# Substitutions in a nanobody against a DUF3795 domain-containing protein

The target is a DUF3795 domain-containing protein from Erysipelotrichaceae.

Target sequence: MNEKDVIENVGRCGKICTFCKDAAFCRGCGSTSAECAKHLTREGCYQYHCSKQKGLAGCWECDDAPCDMDVFSKDNNIRYRAFVRFAKYEGVEELGKCVFQNMIHGIRYGEGKDYDQFDSEEKVVQLLTKHYLSDD

Starting nanobody, numbered sequentially along the chain: QVQLQESGGGLVQAGGSLRLSCAASGSTSSIKAMGWYRQAPGKQREFVAISEGDINIYAGSVKGRFTISRDNAKNTVYLQMNSLEPEDTAVYYCNVRAGREQYWGQGTQVTVSA

Backbone model:
């Protein structure tokens, strides 16, 4: 797994699909097959359909993101909201780089893991950017 | 219909500080975010900092040295720039996001001499 693999597998909602719990069989909603576990449920994924109808590559291109719909409004939504807000301004490439650099330093992405230990988006962004500007 | 007035640029020696201000006027009730971008000679415009809701986001190159703040009563955003380095030399542009529109200031020159 390399930095490019992380960057190229950011889902439309800002999820890092490379590290998703379903990654063994889920290609993410940005893949050619568009096979995201959430998208394929009976309830579906608001972020997938909304961003696709607006002609956006992902929610980070929407001025209203993070909105109050679906993954951005549910329990444990802080990581999702912080990640999409970061990508909105810094770009999805920089989001992926930050996550990759953090992984090298032992910071784990995933449900209930290191980014999910905070009660504010600001603290999530602080962790996200912890190794963004290495002196090396 | 938002109009922006920037101030606070200038010449400063390395290690010094400057404070930029940007006041928004006009149809300000729809302002979602206020922040700063910069463009150095021969380079693309790059993100510096943004204040949106309760969160501030900084470009990696300025994190820890620059602080963004807002006075919502005055519809004014500030950028406190500390520990300035020659590579911070650029034209700094205020950016305001209101509704589905983006508004840009005219730019203010910041020059950091060795």
């Amino acid at each position: 797994m390399n930095e490019k693999d992380v960057i190229e597998n950011v889902g439309r909602c800002g999820k890092i699909c490379t590290f998703c719990k379903d990654a063994a069989f889920c290609r993410g909603c940005g893949s050619t097959s568009a096979e995201c576990a959430k998208h394929l449920t009976r309830e579906g994924c608001y972020q997938y359909h909304c961003s696709k109808q607006k002609g956006l590559a992902g929610c980070w291109e929407c001025d209203d993101a993070p909105c109050d719909m679906d993954v951005f409004s549910k329990d444990n939504n802080i990581r999702y909201r912080a990640f999409v807000r970061f990508a909105k301004y810094e770009g999805v490439e920089e989001l992926g780089k930050c996550v990759f650099q953090n992984m090298i330093h032992g910071i784990r992405y995933g449900e209930g893991k290191d980014y999910d230990q905070f009660d504010s988006e600001e603290k999530v962004v602080q962790l996200l950017t912890k190794h963004y500007l290495s002196d090396d | 219909q938002v109009q922006l007035q920037e101030s606070g640029g200038g010449l400063v020696q390395a290690g010094g500080s400057l404070r930029l201000s940007c006041a928004a006027s006009g149809s300000t009730s729809s302002i979602k975010a206020m922040g700063w971008y910069r463009q150095a000679p021969g380079k693309q415009r790059e993100f510096v900092a943004i204040s949106e809701g309760d969160i501030n986001i900084y470009a990696g190159s300025v994190k820890g040295r620059f602080t963004i703040s807002r006075d919502n009563a005055k519809n004014t955003v500030y950028l406190q720039m500390n520990s300035l380095e020659p590579e911070d030399t650029a034209v700094y542009y205020c950016n305001v996001r209101a509704g589905r529109e983006q508004y840009w200031g005219q730019g203010t020159q910041v020059t950091v001499s060795a």

All structures and binding changes here are computational predictions, not measurements.

## Step 1: R97K

The starting nanobody is the first template, meaning the best design so far. Its CDR3 residue Arg97, which rests against target Tyr89, becomes lysine.

Entry for R97K: a predicted regression from the template. The model finds no reliable binding arrangement. Lysine keeps the positive charge, so arginine's reach or flat guanidinium group probably matters. Arg97 stays.

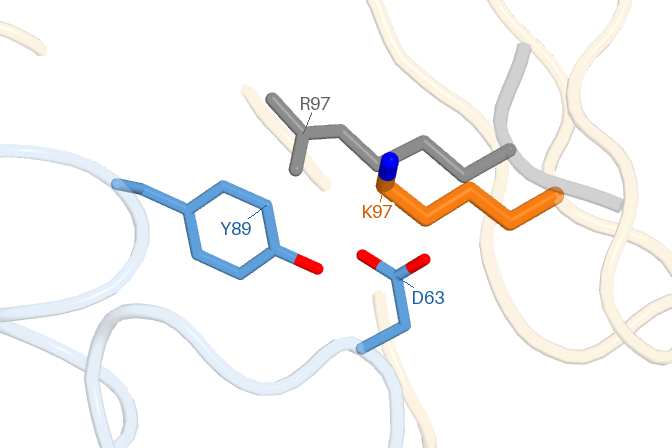
R97K, with the old side chain in gray, the new one in orange, and target Asp63 and Tyr89 in blue. Each close-up shows one of several predicted models, with close polar atoms joined by dashes; the discussion ignores those that don't recur across predictions.

## Step 2: E52R

Binder Glu52 in CDR2 becomes arginine. The glutamate forms salt bridges with target Arg85 and Lys88, and both hydrogen-bonds to and lies against target Tyr89.

Following E52R, the nanobody is predicted to bind more weakly. No dependable complex emerges, plausibly because reversing the charge turns two attractions into repulsions. The template keeps Glu52.

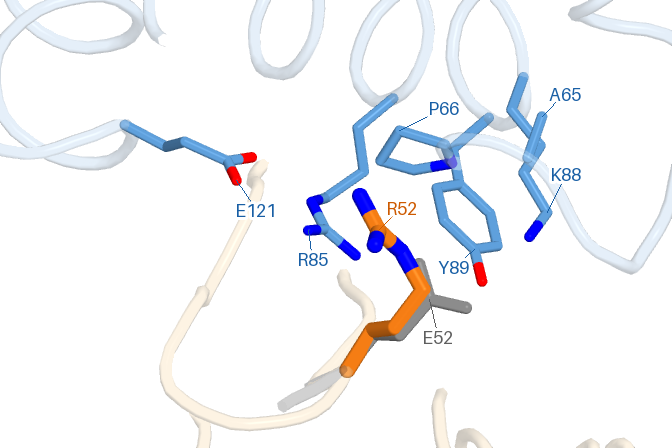
E52R laid onto the template's pose, with target Ala65, Pro66, Arg85, Lys88, Tyr89 and Glu121.

## Step 3: R97I

Binder Arg97, still against target Tyr89, becomes the branched, nonpolar isoleucine.

Modelled binding by the R97I variant trails that of the template, and its placement is uncertain. Taken with R97K, this suggests that neither charge nor hydrophobic surface alone replaces arginine, which is retained.

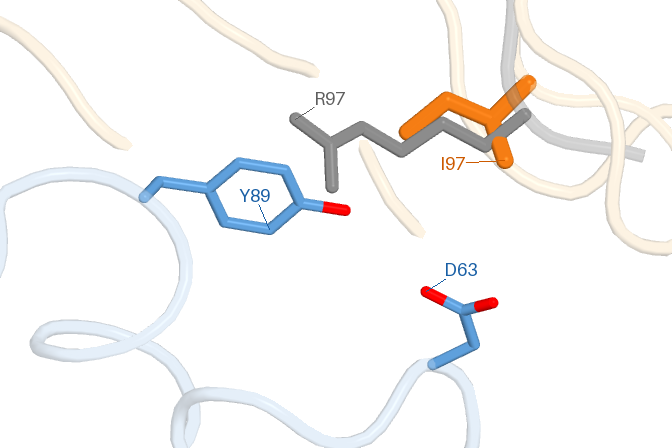
R97I with target Asp63 and Tyr89.

## Step 4: N56L

Leucine replaces binder Asn56, a CDR2 residue with no consistent target contact.

Given N56L, the model expects greatly improved binding. Leu56 only grazes target Val125, too little to explain so large a gain. An effect on the loop's conformation is possible but unproven. This variant becomes the template.

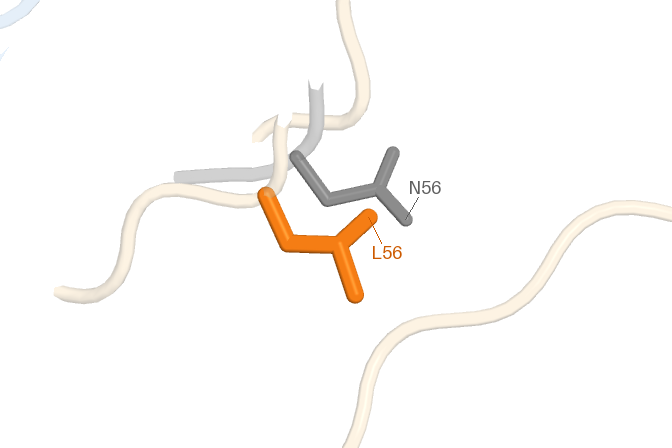
N56L, with no target residue close enough to be drawn.

## Step 5: Y58T

Binder Tyr58 in CDR2, in light contact with target Glu90 and Tyr132, becomes threonine.

Entry for Y58T: a computed regression from the template. Thr58 brushes only Glu90. Binder Lys63 gains a hydrogen bond to the backbone of target Gln126, but binder Ile55 loses its packing against target Glu122, and the backbone of binder Ala59 loses its hydrogen bond to Glu90. The aromatic ring may help position its neighbors. Tyr58 stays.

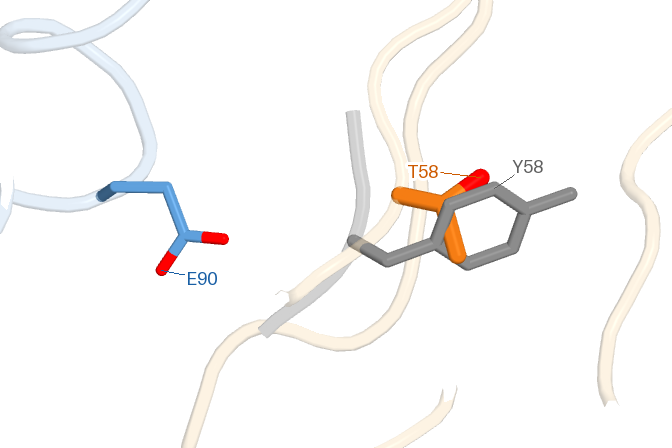
Y58T with target Glu90.

## Step 6: I55N

Binder Ile55 in CDR2, nestled against target Arg85, Glu121 and Glu122, becomes asparagine.

Following I55N, predicted binding is far weaker, and the model cannot place the nanobody with confidence. Although these target residues are charged, their side chains have hydrocarbon stems, which likely suit a nonpolar partner better than an amide. The substitution is dropped.

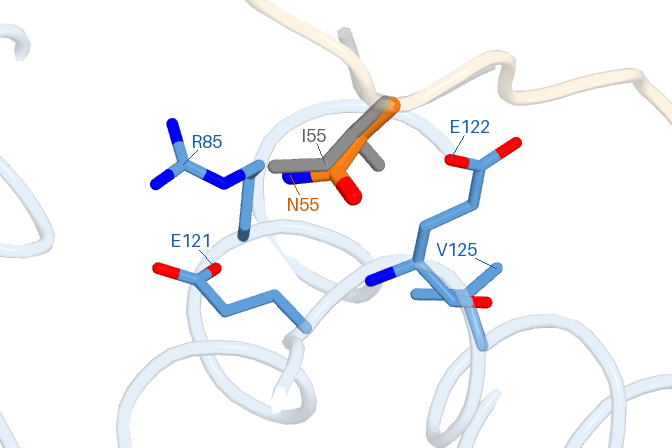
I55N laid onto the template's pose, with target Arg85, Glu121, Glu122 and Val125.

## Step 7: K32R

Binder Lys32 in CDR1 becomes arginine. In the current template, the lysine hydrogen-bonds to the backbone of target Asp63.

Predicted binding by the K32R variant surpasses that of the template. Arg32 forms a salt bridge with Asp63, while also sitting near the positive charge of target Lys88. The attraction appears to outweigh any repulsion. K32R joins N56L in the template.

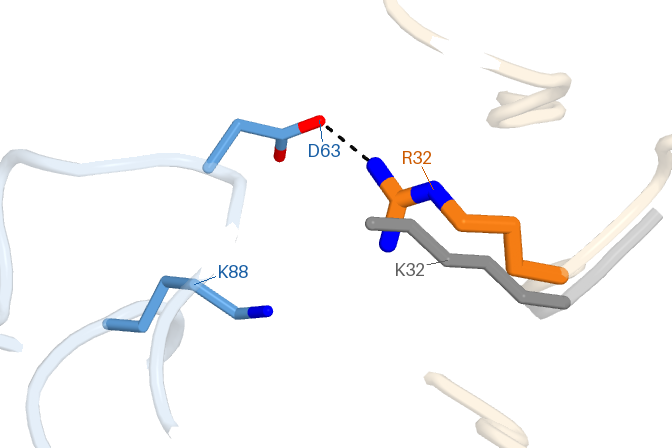
K32R with target Asp63 and Lys88.

## Step 8: I55V

Binder Ile55, in contact with target Arg85, Glu121 and Glu122, is shortened by one carbon to valine.

Given I55V, the model expects improved binding. Val55 still lies against Arg85 and Glu121 but no longer against Glu122, a loss that does not itself explain the gain. Together with I55N, the result suggests a preference for a compact, nonpolar side chain. The template now carries K32R, I55V and N56L.

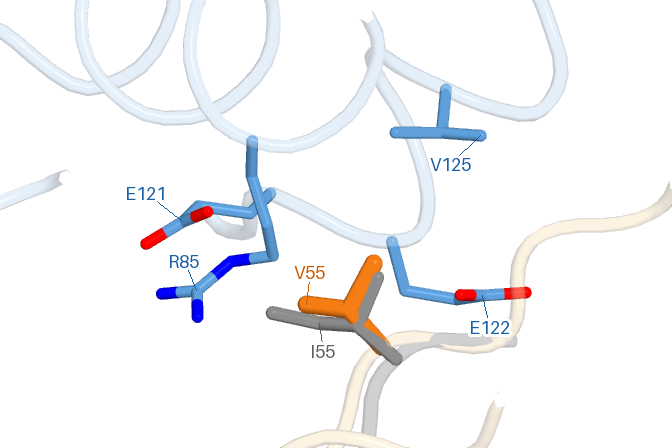
I55V with target Arg85, Glu121, Glu122 and Val125.

## Step 9: L56Y

Binder Leu56, whose backbone now hydrogen-bonds to target Glu122, becomes tyrosine.

Entry for L56Y: essentially no predicted change from the template. Tyr56 keeps the same bond, which needs no particular side chain. Leucine and tyrosine are both larger and more hydrophobic than the original asparagine, which may be what counts. Leu56 stays.

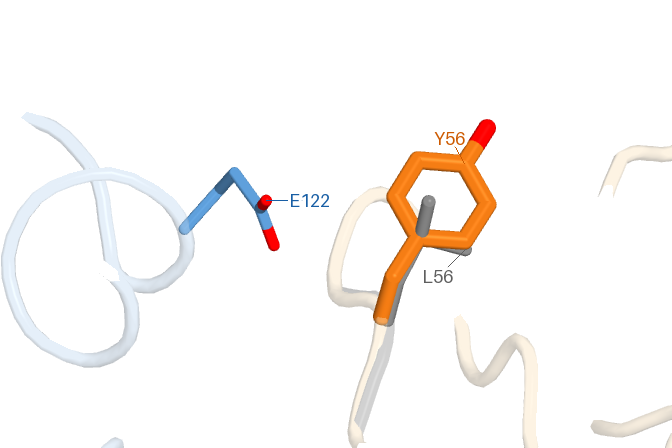
L56Y with target Glu122.

## Step 10: A33L

Binder Ala33 in CDR1, which just reaches target Tyr89, becomes leucine.

Following A33L, the nanobody is predicted to bind much more weakly. Leu33 presses against Tyr89, and the binder shifts. Binder Arg32 moves clear of target Lys88 and gains packing with target Asp63 and a salt bridge with target Asp64, while binder Tyr37 hydrogen-bonds to the Tyr89 backbone. However, binder Glu52 loses both its hydrogen bond and its packing with Tyr89. The added bulk seems to displace contacts worth more than those it creates. Ala33 is retained.

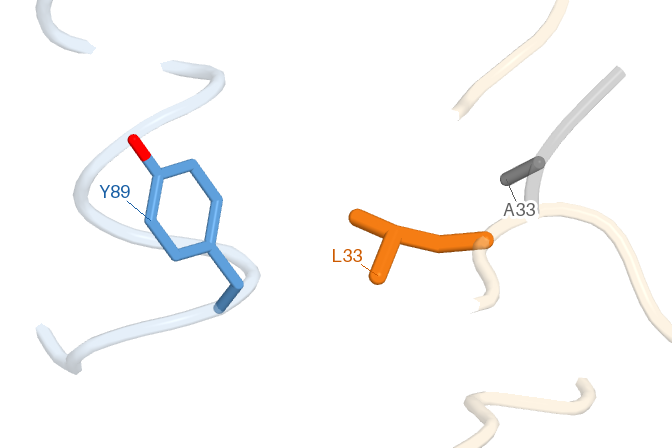
A33L with target Tyr89.

## Step 11: A33H

Binder Ala33, at the edge of target Tyr89, next becomes histidine.

Computed binding by the A33H variant falls far behind that of the template, with no trustworthy pose. A polar ring and an aliphatic chain both fare badly here, pointing to limited room. The template is unchanged.

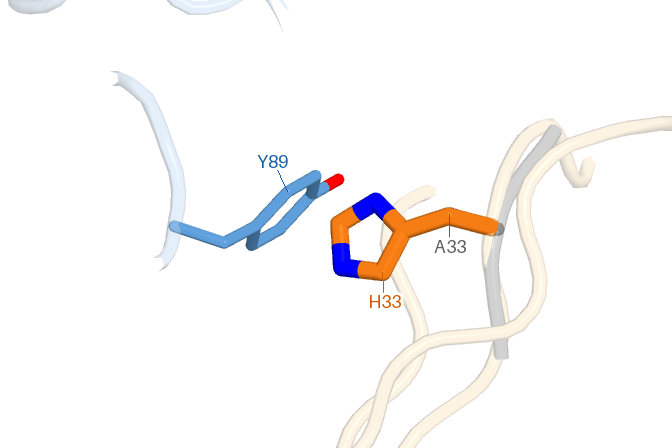
A33H laid onto the template's pose, with target Tyr89.

## Step 12: I50V

Binder Ile50 in CDR2, which sits against target Tyr89, becomes valine.

Given I50V, expected binding is roughly unaltered. Val50 preserves the packing. Binder Arg97 gains a hydrogen bond to Tyr89, while binder Lys63 loses its bond to the backbone of target Thr129. Isoleucine's extra carbon appears dispensable, but with no clear gain Ile50 stays.

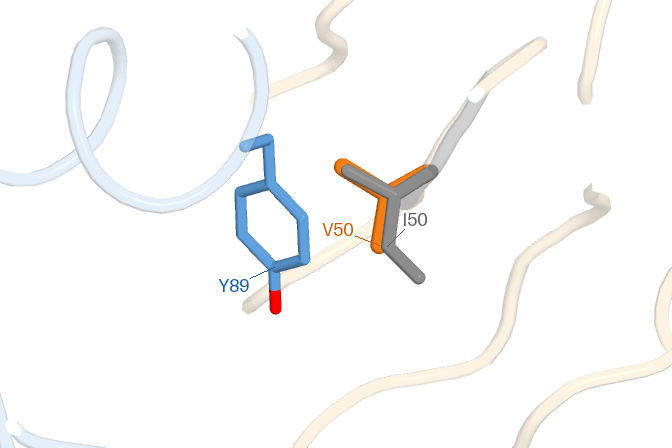
I50V with target Tyr89.

## Step 13: A59Y

Tyrosine replaces binder Ala59, a CDR2 residue that skims target Glu90 and Tyr132.

Entry for A59Y: a large predicted regression from the template. The model settles on no convincing complex. The ring may be too large for this spot, though no contacts are available to confirm that. Ala59 is kept.

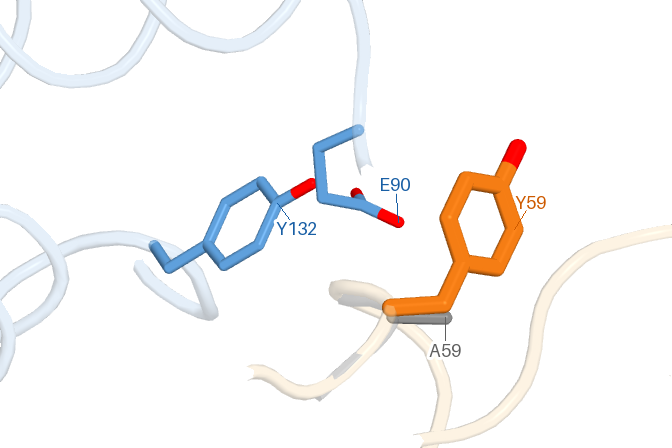
A59Y laid onto the template's pose, with target Glu90 and Tyr132.

## Step 14: I57H

Binder Ile57 in CDR2, tucked against target Arg85, Phe86 and Tyr89, becomes histidine.

Following I57H, modelled binding is far weaker. In a shifted pose, His57 touches target Phe86, Tyr89 and Val125 and hydrogen-bonds to target Glu90. Binder Arg32, Tyr37 and Lys63 also gain contacts. Yet binder Glu52 loses its salt bridge to target Arg85, binder Val55 leaves target Glu121, and binder Leu56 loses its backbone bond to target Glu122. Fitting a polar ring into this largely nonpolar patch probably pulls CDR2 out of position. Ile57 stays.

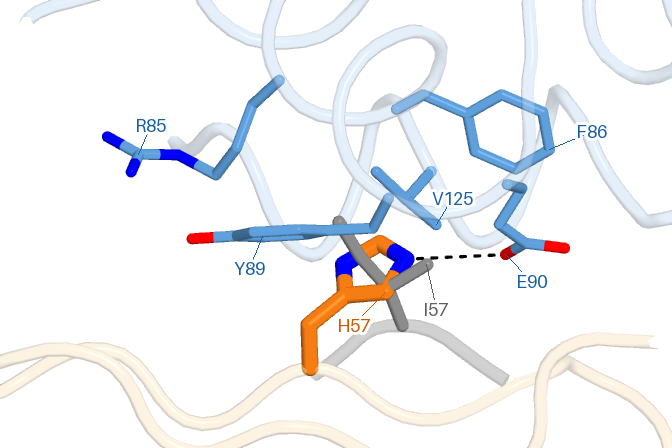
I57H with target Arg85, Phe86, Tyr89, Glu90 and Val125.

## Step 15: I50L

Binder Ile50, resting on target Tyr89, becomes its isomer leucine.

Predicted binding by the I50L variant trails that of the template by a wide margin, and its orientation is unresolved. Isoleucine and the tolerated valine both branch at the beta carbon, whereas leucine branches farther out, so shape probably matters more than size. The substitution is dropped.

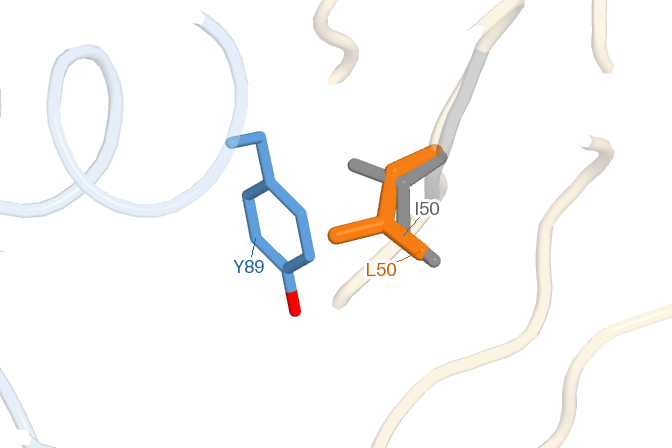
I50L laid onto the template's pose, with target Tyr89.

## Final design: K32R, I55V and N56L

The best design carries these three substitutions and is predicted to bind far better than the starting nanobody, with a confidently modelled interface.

Final sequence: QVQLQESGGGLVQAGGSLRLSCAASGSTSSIRAMGWYRQAPGKQREFVAISEGDVLIYAGSVKGRFTISRDNAKNTVYLQMNSLEPEDTAVYYCNVRAGREQYWGQGTQVTVSA

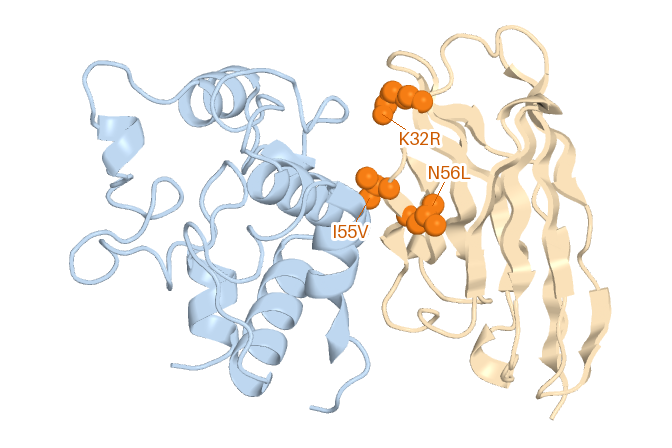
The whole final complex, with the target in pale blue, the binder in pale orange, and the side chains changed by K32R, I55V and N56L as orange spheres.

## What this target wants from a binder

The predictions favor a close fit around the target helix bearing Arg85, Phe86, Lys88 and Tyr89. Binder Phe47, Ile50, Glu52, Ile57 and Arg97 all meet Tyr89. Complementary charges frame this core: binder Glu52 pairs with target Arg85 and Lys88, and binder Arg32 and Arg97 pair with target Asp63, with arginine preferred over lysine at both positions. Binder Lys63 contacts target Thr129, though it and Phe47, both framework residues, remain untested.

In the binder's CDR2, the model favors isoleucine or valine at 50, valine at 55, leucine or tyrosine at 56, isoleucine at 57 and tyrosine over threonine at 58. It disfavors bulky replacements for Ala33 and Ala59, leucine at 50, a reversed charge at 52, and the polar residues tried at 55 and 57. Preserving the fit of CDR2 against the helix appears to matter more than adding contacts that shift the binder.